Designing a minibinder for a Leptospirillum DUF465 protein

A surface crowded with charges is an awkward place to bind. Water already satisfies those charges, so a binder that covers them must offer suitable partners in exchange. That is the problem posed by this DUF465 domain-containing protein from Leptospirillum, whose helical site mixes lysine, arginine and glutamate with a tryptophan and a valine. All structures and outcomes here are computed predictions, and none has been confirmed by experiment.

Target sequence, possibly one domain of the protein: MDEIAKKRHEIEAMKSRHDALDTRLAELSRRGILTEEENREMTRIKWEKRDLKEKIVQGESRLEHSSGSA

Starting binder, 92 residues: MSVADILLKAFKKVLKDEELSPEMREVVEKLIEAAKKNRDKIDGVEKHSKEEKLYQALFILVDLADPDADDYSDEFARLMIKIKKEIKKAAQ

Folding the sequences together gives this model.
Amino acid sequence: MDEIAKKRHEIEAMKSRHDALDTRLAELSRRGILTEEENREMTRIKWEKRDLKEKIVQGESRLEHSSGSA
Amino acid sequence: MSVADILLKAFKKVLKDEELSPEMREVVEKLIEAAKKNRDKIDGVEKHSKEEKLYQALFILVDLADPDADDYSDEFARLMIKIKKEIKKAAQ
């Protein structure tokens, strides 16, 4: 697997993780009544989604430069 | 320097030195105001390292400035990357 394909794979894995966290957040939100632990999980999910988004944006920017963007 | 002072220095530097859209300029201005209003809270963050204190404090301020966001725009994410860069410089 070449370096560009490897980086694209890593970005797609982060996007897939981000989507999985969206699904989990929606599941927790639909319950209506949450435990303290579930509320803390929602907070951790929001934190991780933000971190993934920053990494995805950075990774896509680096791929754009590798494709010859001057 | 306190956590609040470091963050304010970084925010003001970004506001001065970066070309920001009107929307992103407003975000930074809201972060500055939130840091001023919540100084005691962000200076009291219970973390062991200075880096952890700074990033946790930033997280708190972002939640105050945009409490409804659970999916950042690409433009917002790029702004956060710039802010974190300036935080590292200011923390030296």

In the starting model, binder Gln56 and Phe59 in helix 3 rest against target Trp47, and binder Tyr72, in the following loop, lies against target Arg50. Binder helix 4 runs along target Lys53, Glu54, Val57 and Gln58. Each step edits the running best and is compared with it.

Step 1. What does p.Ile81Gln do in binder helix 4? Result: the modelled interaction gets weaker. Ile81 packs against target Gln58, whereas the glutamine variant cannot be placed on the target with confidence. A branched hydrocarbon may suit this spot better than a flexible amide. Ile81 stays.

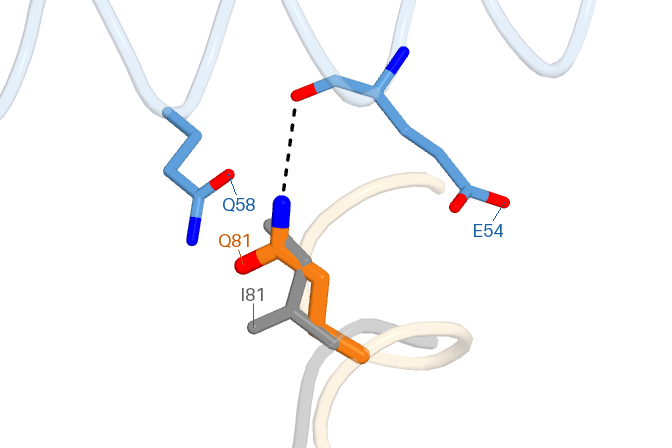
The p.Ile81Gln edit near target Glu54 and Gln58, with the old side chain gray, the new one orange and target residues blue. Dashes in these pictures mark polar contacts in a single prediction; the text goes by what most predictions agree on, which may be fewer bonds.

Step 2. Does p.Ala57Gly, which removes a methyl group from helix 3, matter? Result: predicted binding is about the same. Neither residue makes lasting contact with the target, which probably explains the indifference. The running best keeps alanine.

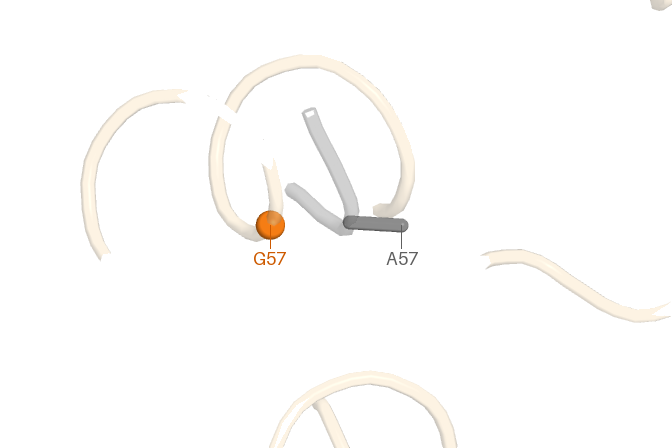
The p.Ala57Gly edit, with no target residue close enough to draw.

Step 3. What happens when p.Tyr72Phe takes a hydroxyl off the loop? Result: the modelled interaction holds steady. Both rings lie against target Arg50, so the hydroxyl appears to add little in this design. The edit is not kept.

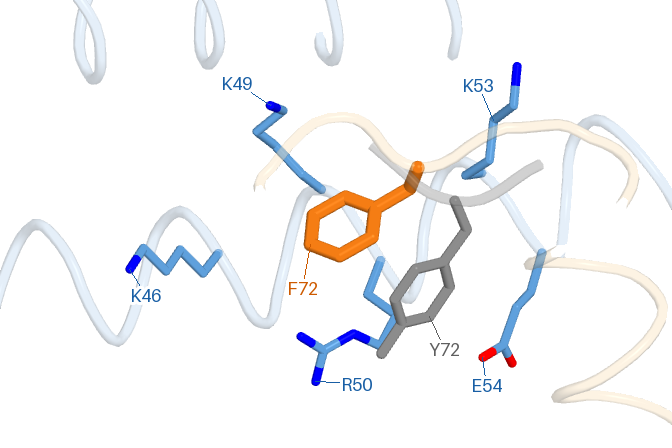
The p.Tyr72Phe edit beside target Lys46, Lys49, Arg50, Lys53 and Glu54.

Step 4. How does p.Asp71Phe fare, one position earlier in the loop? Result: the variant is a poorer predicted binder. Asp71 has no consistent target contact in the starting model, and the phenylalanine version has no reliable bound pose, so contacts do not explain the decline. Asp71 remains.

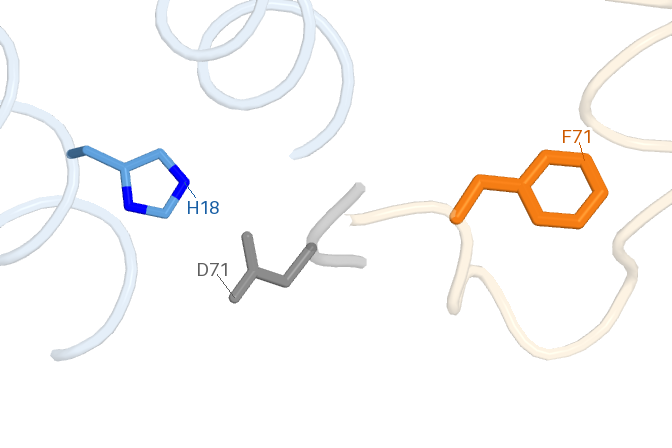
The p.Asp71Phe edit near target His18, with the variant laid onto the earlier design's pose.

Step 5. What comes of placing a large ring in helix 4 with p.Asp74Trp? Result: predicted binding weakens. Asp74 forms a salt bridge with target Lys53 and touches Val57. With tryptophan, the binder's placement becomes uncertain. Its bulk, or the loss of a polar partner for the lysine, could be responsible. The aspartate stays.

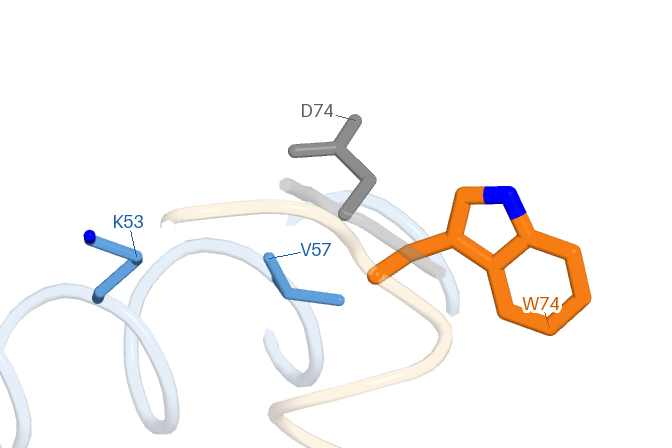
The p.Asp74Trp edit beside target Lys53 and Val57.

Step 6. How does the loop respond to a positive charge, through p.Tyr72Arg? Result: there is no clear change in the modelled interaction. The tyrosine's packing on target Arg50 gives way to a backbone hydrogen bond with Lys53, and binder Asp71 now touches target Lys49. These changes seem to cancel, and the starting design remains the running best.

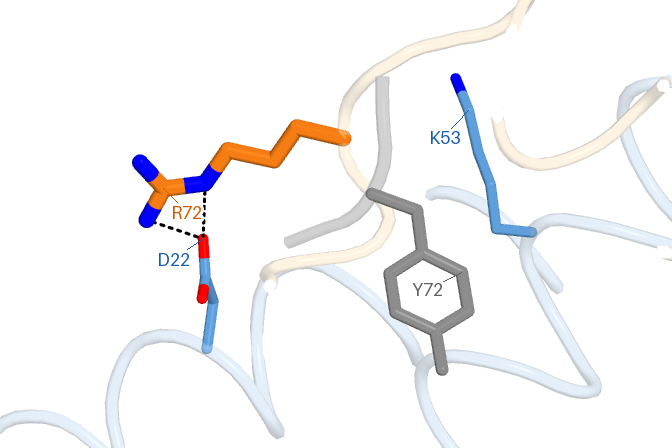
The p.Tyr72Arg edit near target Asp22 and Lys53, with the old binder laid onto the new pose.

Step 7. What follows when p.Phe59Asn swaps a ring for a small amide in helix 3? Result: the modelled interaction gets stronger. Phe59 only packs on target Trp47, while Asn59 keeps that contact and also hydrogen bonds to target Arg50. Binder Arg78 loses touch with target Val57. The likely advantage is that asparagine serves both an aromatic neighbour and a charged one. This variant becomes the running best.

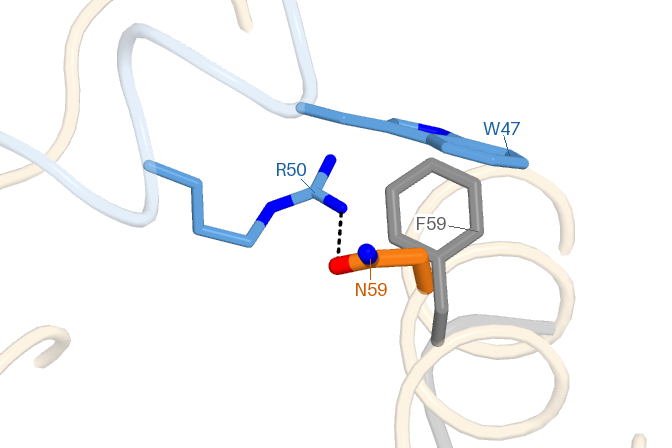
The p.Phe59Asn edit beside target Trp47 and Arg50.

Step 8. What about a negative charge in the loop, through p.Tyr72Asp? Result: this is a better predicted binder. In the running best, Tyr72 packs on target Arg50 and hydrogen bonds to it. Asp72 instead makes a hydrogen bond with target His18 and a salt bridge with Lys49.

Elsewhere, binder Asp71 gains a salt bridge with target Arg50, and binder Lys84 packs on target Glu54. Binder Asp63 stops packing on target Trp47, and binder Asp70 loses a backbone hydrogen bond with target Lys49. On balance, a more acidic loop appears to complement this basic patch. The edit joins Asn59 in the running best.

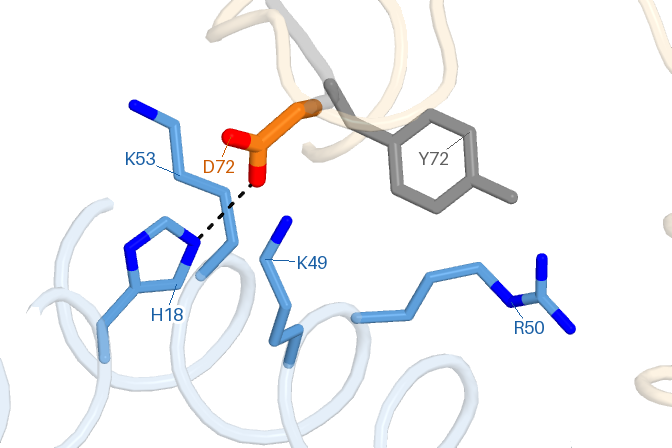
The p.Tyr72Asp edit among target His18, Lys49, Arg50 and Lys53.

Step 9. What is the effect of p.Met80Arg in helix 4? Result: predicted binding stays roughly level. Met80 simply packs on target Glu54. Arg80 adds a salt bridge there, packs on target Arg50 and hydrogen bonds to its backbone, while binder Lys84 loses its packing on Glu54. The cost of taking arginine out of water may offset the new bonds. Methionine is retained.

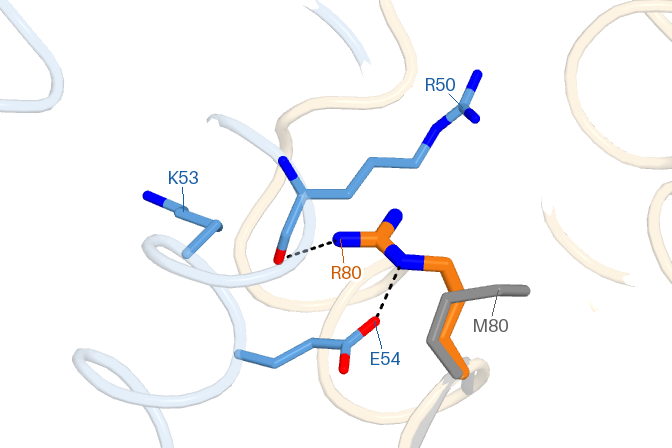
The p.Met80Arg edit beside target Arg50, Lys53 and Glu54.

Step 10. What changes when p.Asp74Asn removes a charge but keeps the shape? Result: the modelled interaction is essentially unchanged. A hydrogen bond replaces the salt bridge with target Lys53, contact with Val57 persists, and binder Asp72 gains a backbone hydrogen bond to Lys53. Together with step 5, this suggests that a small polar side chain matters more here than charge. The running best keeps Asp74.

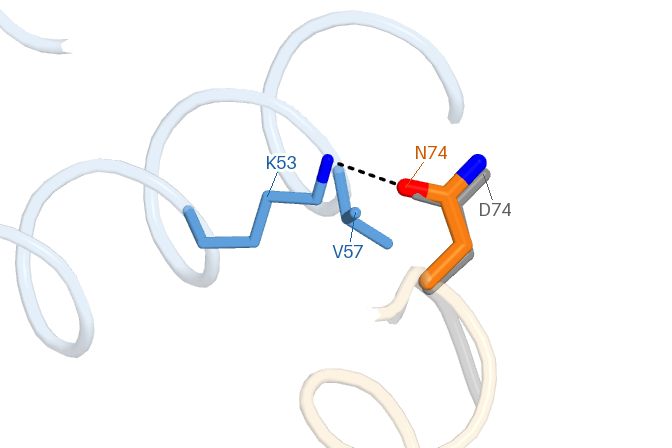
The p.Asp74Asn edit beside target Lys53 and Val57.

Step 11. How does a hydrocarbon side chain do in the loop, with p.Asp72Leu? Result: the modelled interaction gets weaker. Leucine packs on target Arg50, much as the aromatic rings do, but cannot make aspartate's bonds to His18 and Lys49. Of the residues tried here, only aspartate engages that pair through its side chain, which plausibly explains its advantage. It stays.

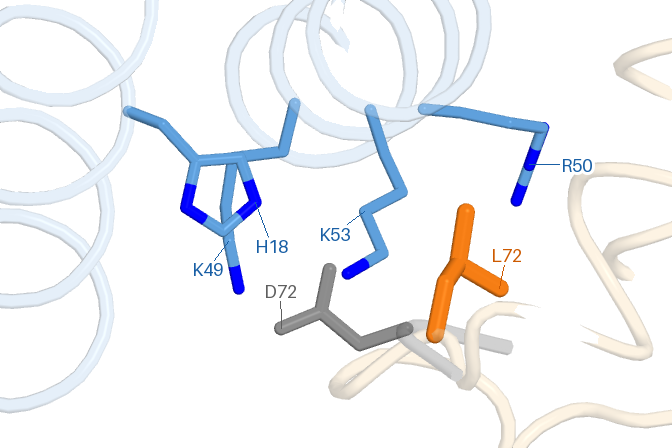
The p.Asp72Leu edit among target His18, Lys49, Arg50 and Lys53.

Step 12. What does p.Asp63Tyr do in helix 3? Result: the variant is a far poorer predicted binder. Asp63 hydrogen bonds to target Trp47 and forms a salt bridge with Arg50, whereas tyrosine finds no stable contact. The losses spread to other binder residues: Asn59 gives up its backbone hydrogen bond with Arg50, Ile60 its packing on Trp47, and Asp71 its salt bridge with Arg50. A new salt bridge from binder Asp70 to target Lys49 does not compensate, and the edit is dropped.

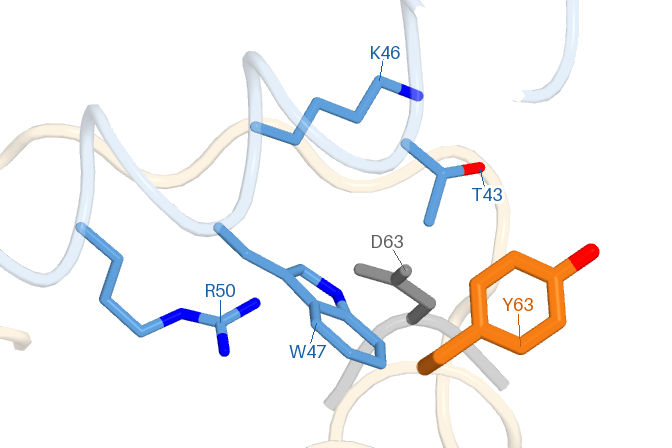
The p.Asp63Tyr edit near target Thr43, Lys46, Trp47 and Arg50.

Step 13. And a smaller polar ring at that position, with p.Asp63His? Result: predicted binding is again much weaker. Histidine also fails to hold on to the target, and the same binder Asn59 and Ile60 contacts disappear. Binder Asp70 pairs with target Lys49 but sits close to the like charge of target Asp22. Both substitutions suggest that a compact carboxylate at 63 organizes the surrounding interface. Asp63 is kept.

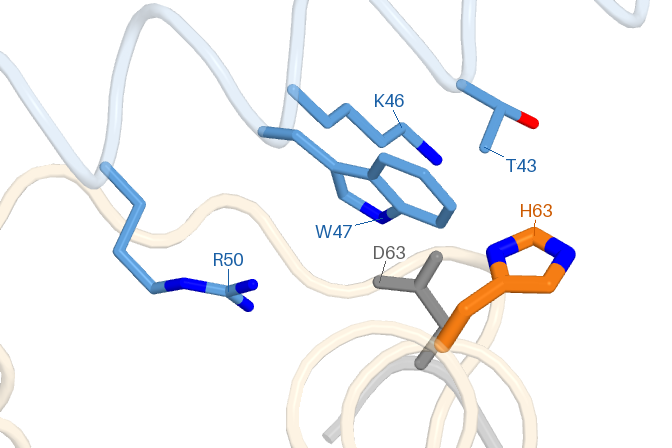
The p.Asp63His edit near target Thr43, Lys46, Trp47 and Arg50.

Step 14. What does an acid contribute earlier in helix 3, through p.Gln56Glu? Result: the predicted interaction is about as strong as before. Glutamate preserves glutamine's packing on target Trp47 and adds a salt bridge with Arg44. Water may compete for this pair, leaving little net benefit. Gln56 stays.

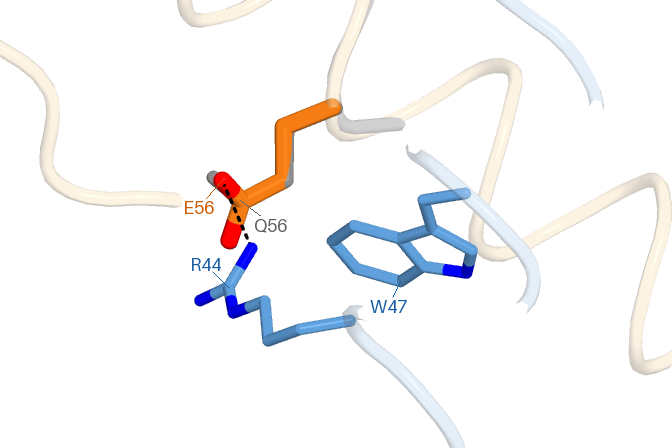
The p.Gln56Glu edit beside target Arg44 and Trp47.

Step 15. How does another small polar residue compare, with p.Asn59Thr? Result: the modelled interaction gets much weaker. Threonine still touches target Trp47 but loses asparagine's hydrogen bonds to Arg50, including the backbone one. Binder Gln56 and Ile60 come away from Trp47, and binder Lys84 stops packing on target Glu54. Polarity alone seems insufficient without the amide's reach and shape. Asn59 remains.

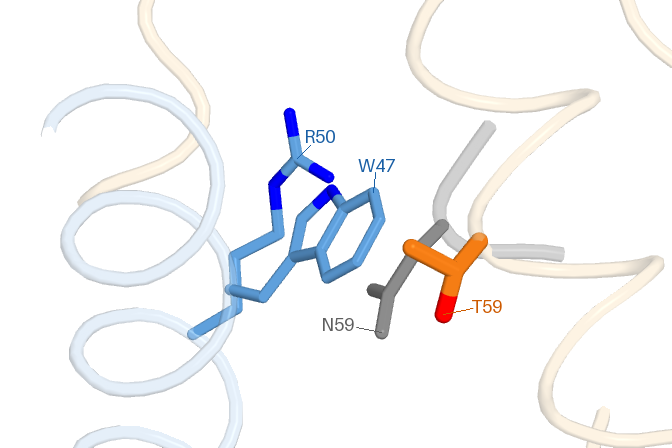
The p.Asn59Thr edit beside target Trp47 and Arg50.

Step 16. What if p.Asn59Gly removes the side chain altogether? Result: the design is a poorer predicted binder. Glycine only grazes target Trp47 and Arg50, and asparagine's hydrogen bonds vanish. Binder Asp72 gains a backbone hydrogen bond to target Lys53, while binder Lys84 loses its packing on target Glu54. The decline is smaller than with threonine, perhaps because glycine leaves the neighbouring packing on Trp47 intact. The edit is not carried forward.

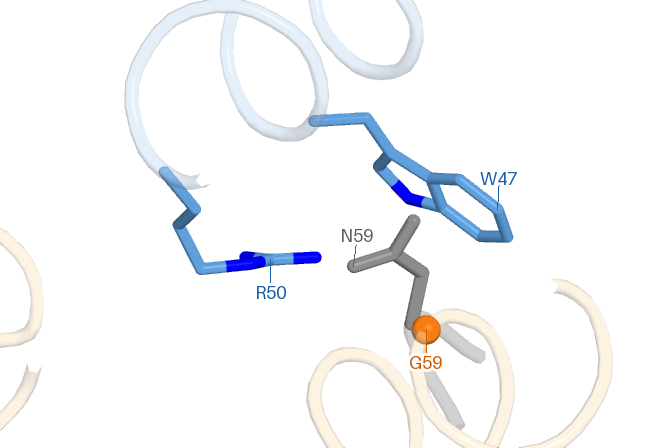
The p.Asn59Gly edit beside target Trp47 and Arg50.

The overall best is the design from step 8, carrying p.Phe59Asn and p.Tyr72Asp. It is a far better predicted binder than the start, and its interface is modelled with confidence.

Final sequence: MSVADILLKAFKKVLKDEELSPEMREVVEKLIEAAKKNRDKIDGVEKHSKEEKLYQALNILVDLADPDADDDSDEFARLMIKIKKEIKKAAQ

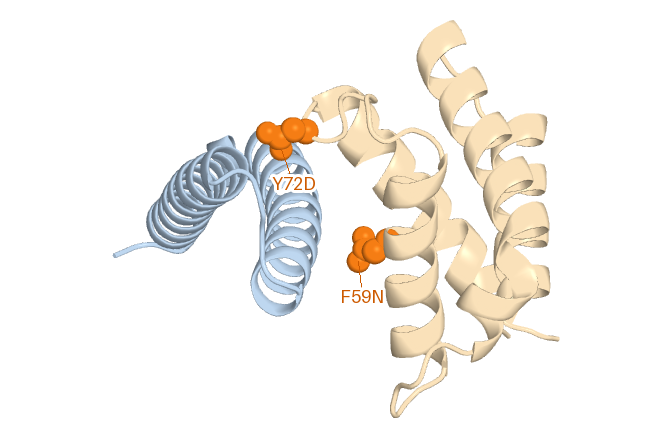
The whole final complex, with the target pale blue, the binder pale orange and the side chains that differ from the start as orange spheres.

So what does this target want? The predictions favor short polar side chains around its Trp47 and Arg50: an asparagine at binder position 59 and an aspartate at 63, each engaging both residues. Binder Gln56 and Ile60 add packing on the tryptophan, and Val62 on the arginine. In the loop, the models favor acids, with binder Asp71 facing target Arg50 and binder Asp72 linking target His18 and Lys49.

Along helix 4, they favor a small polar residue, aspartate or asparagine, at binder position 74 opposite target Lys53, and isoleucine over glutamine at 81. Binder Ala77, Met80 and Lys84 complete the contact around target Glu54.

The predictions argue against the rings tried at binder positions 63, 71 and 74, against leucine in place of Asp72, and against phenylalanine, threonine or glycine at 59. Extra salt bridges from positions 56 and 80 bring no clear modelled gain, so where a charge sits appears to matter more than how many pairs it makes.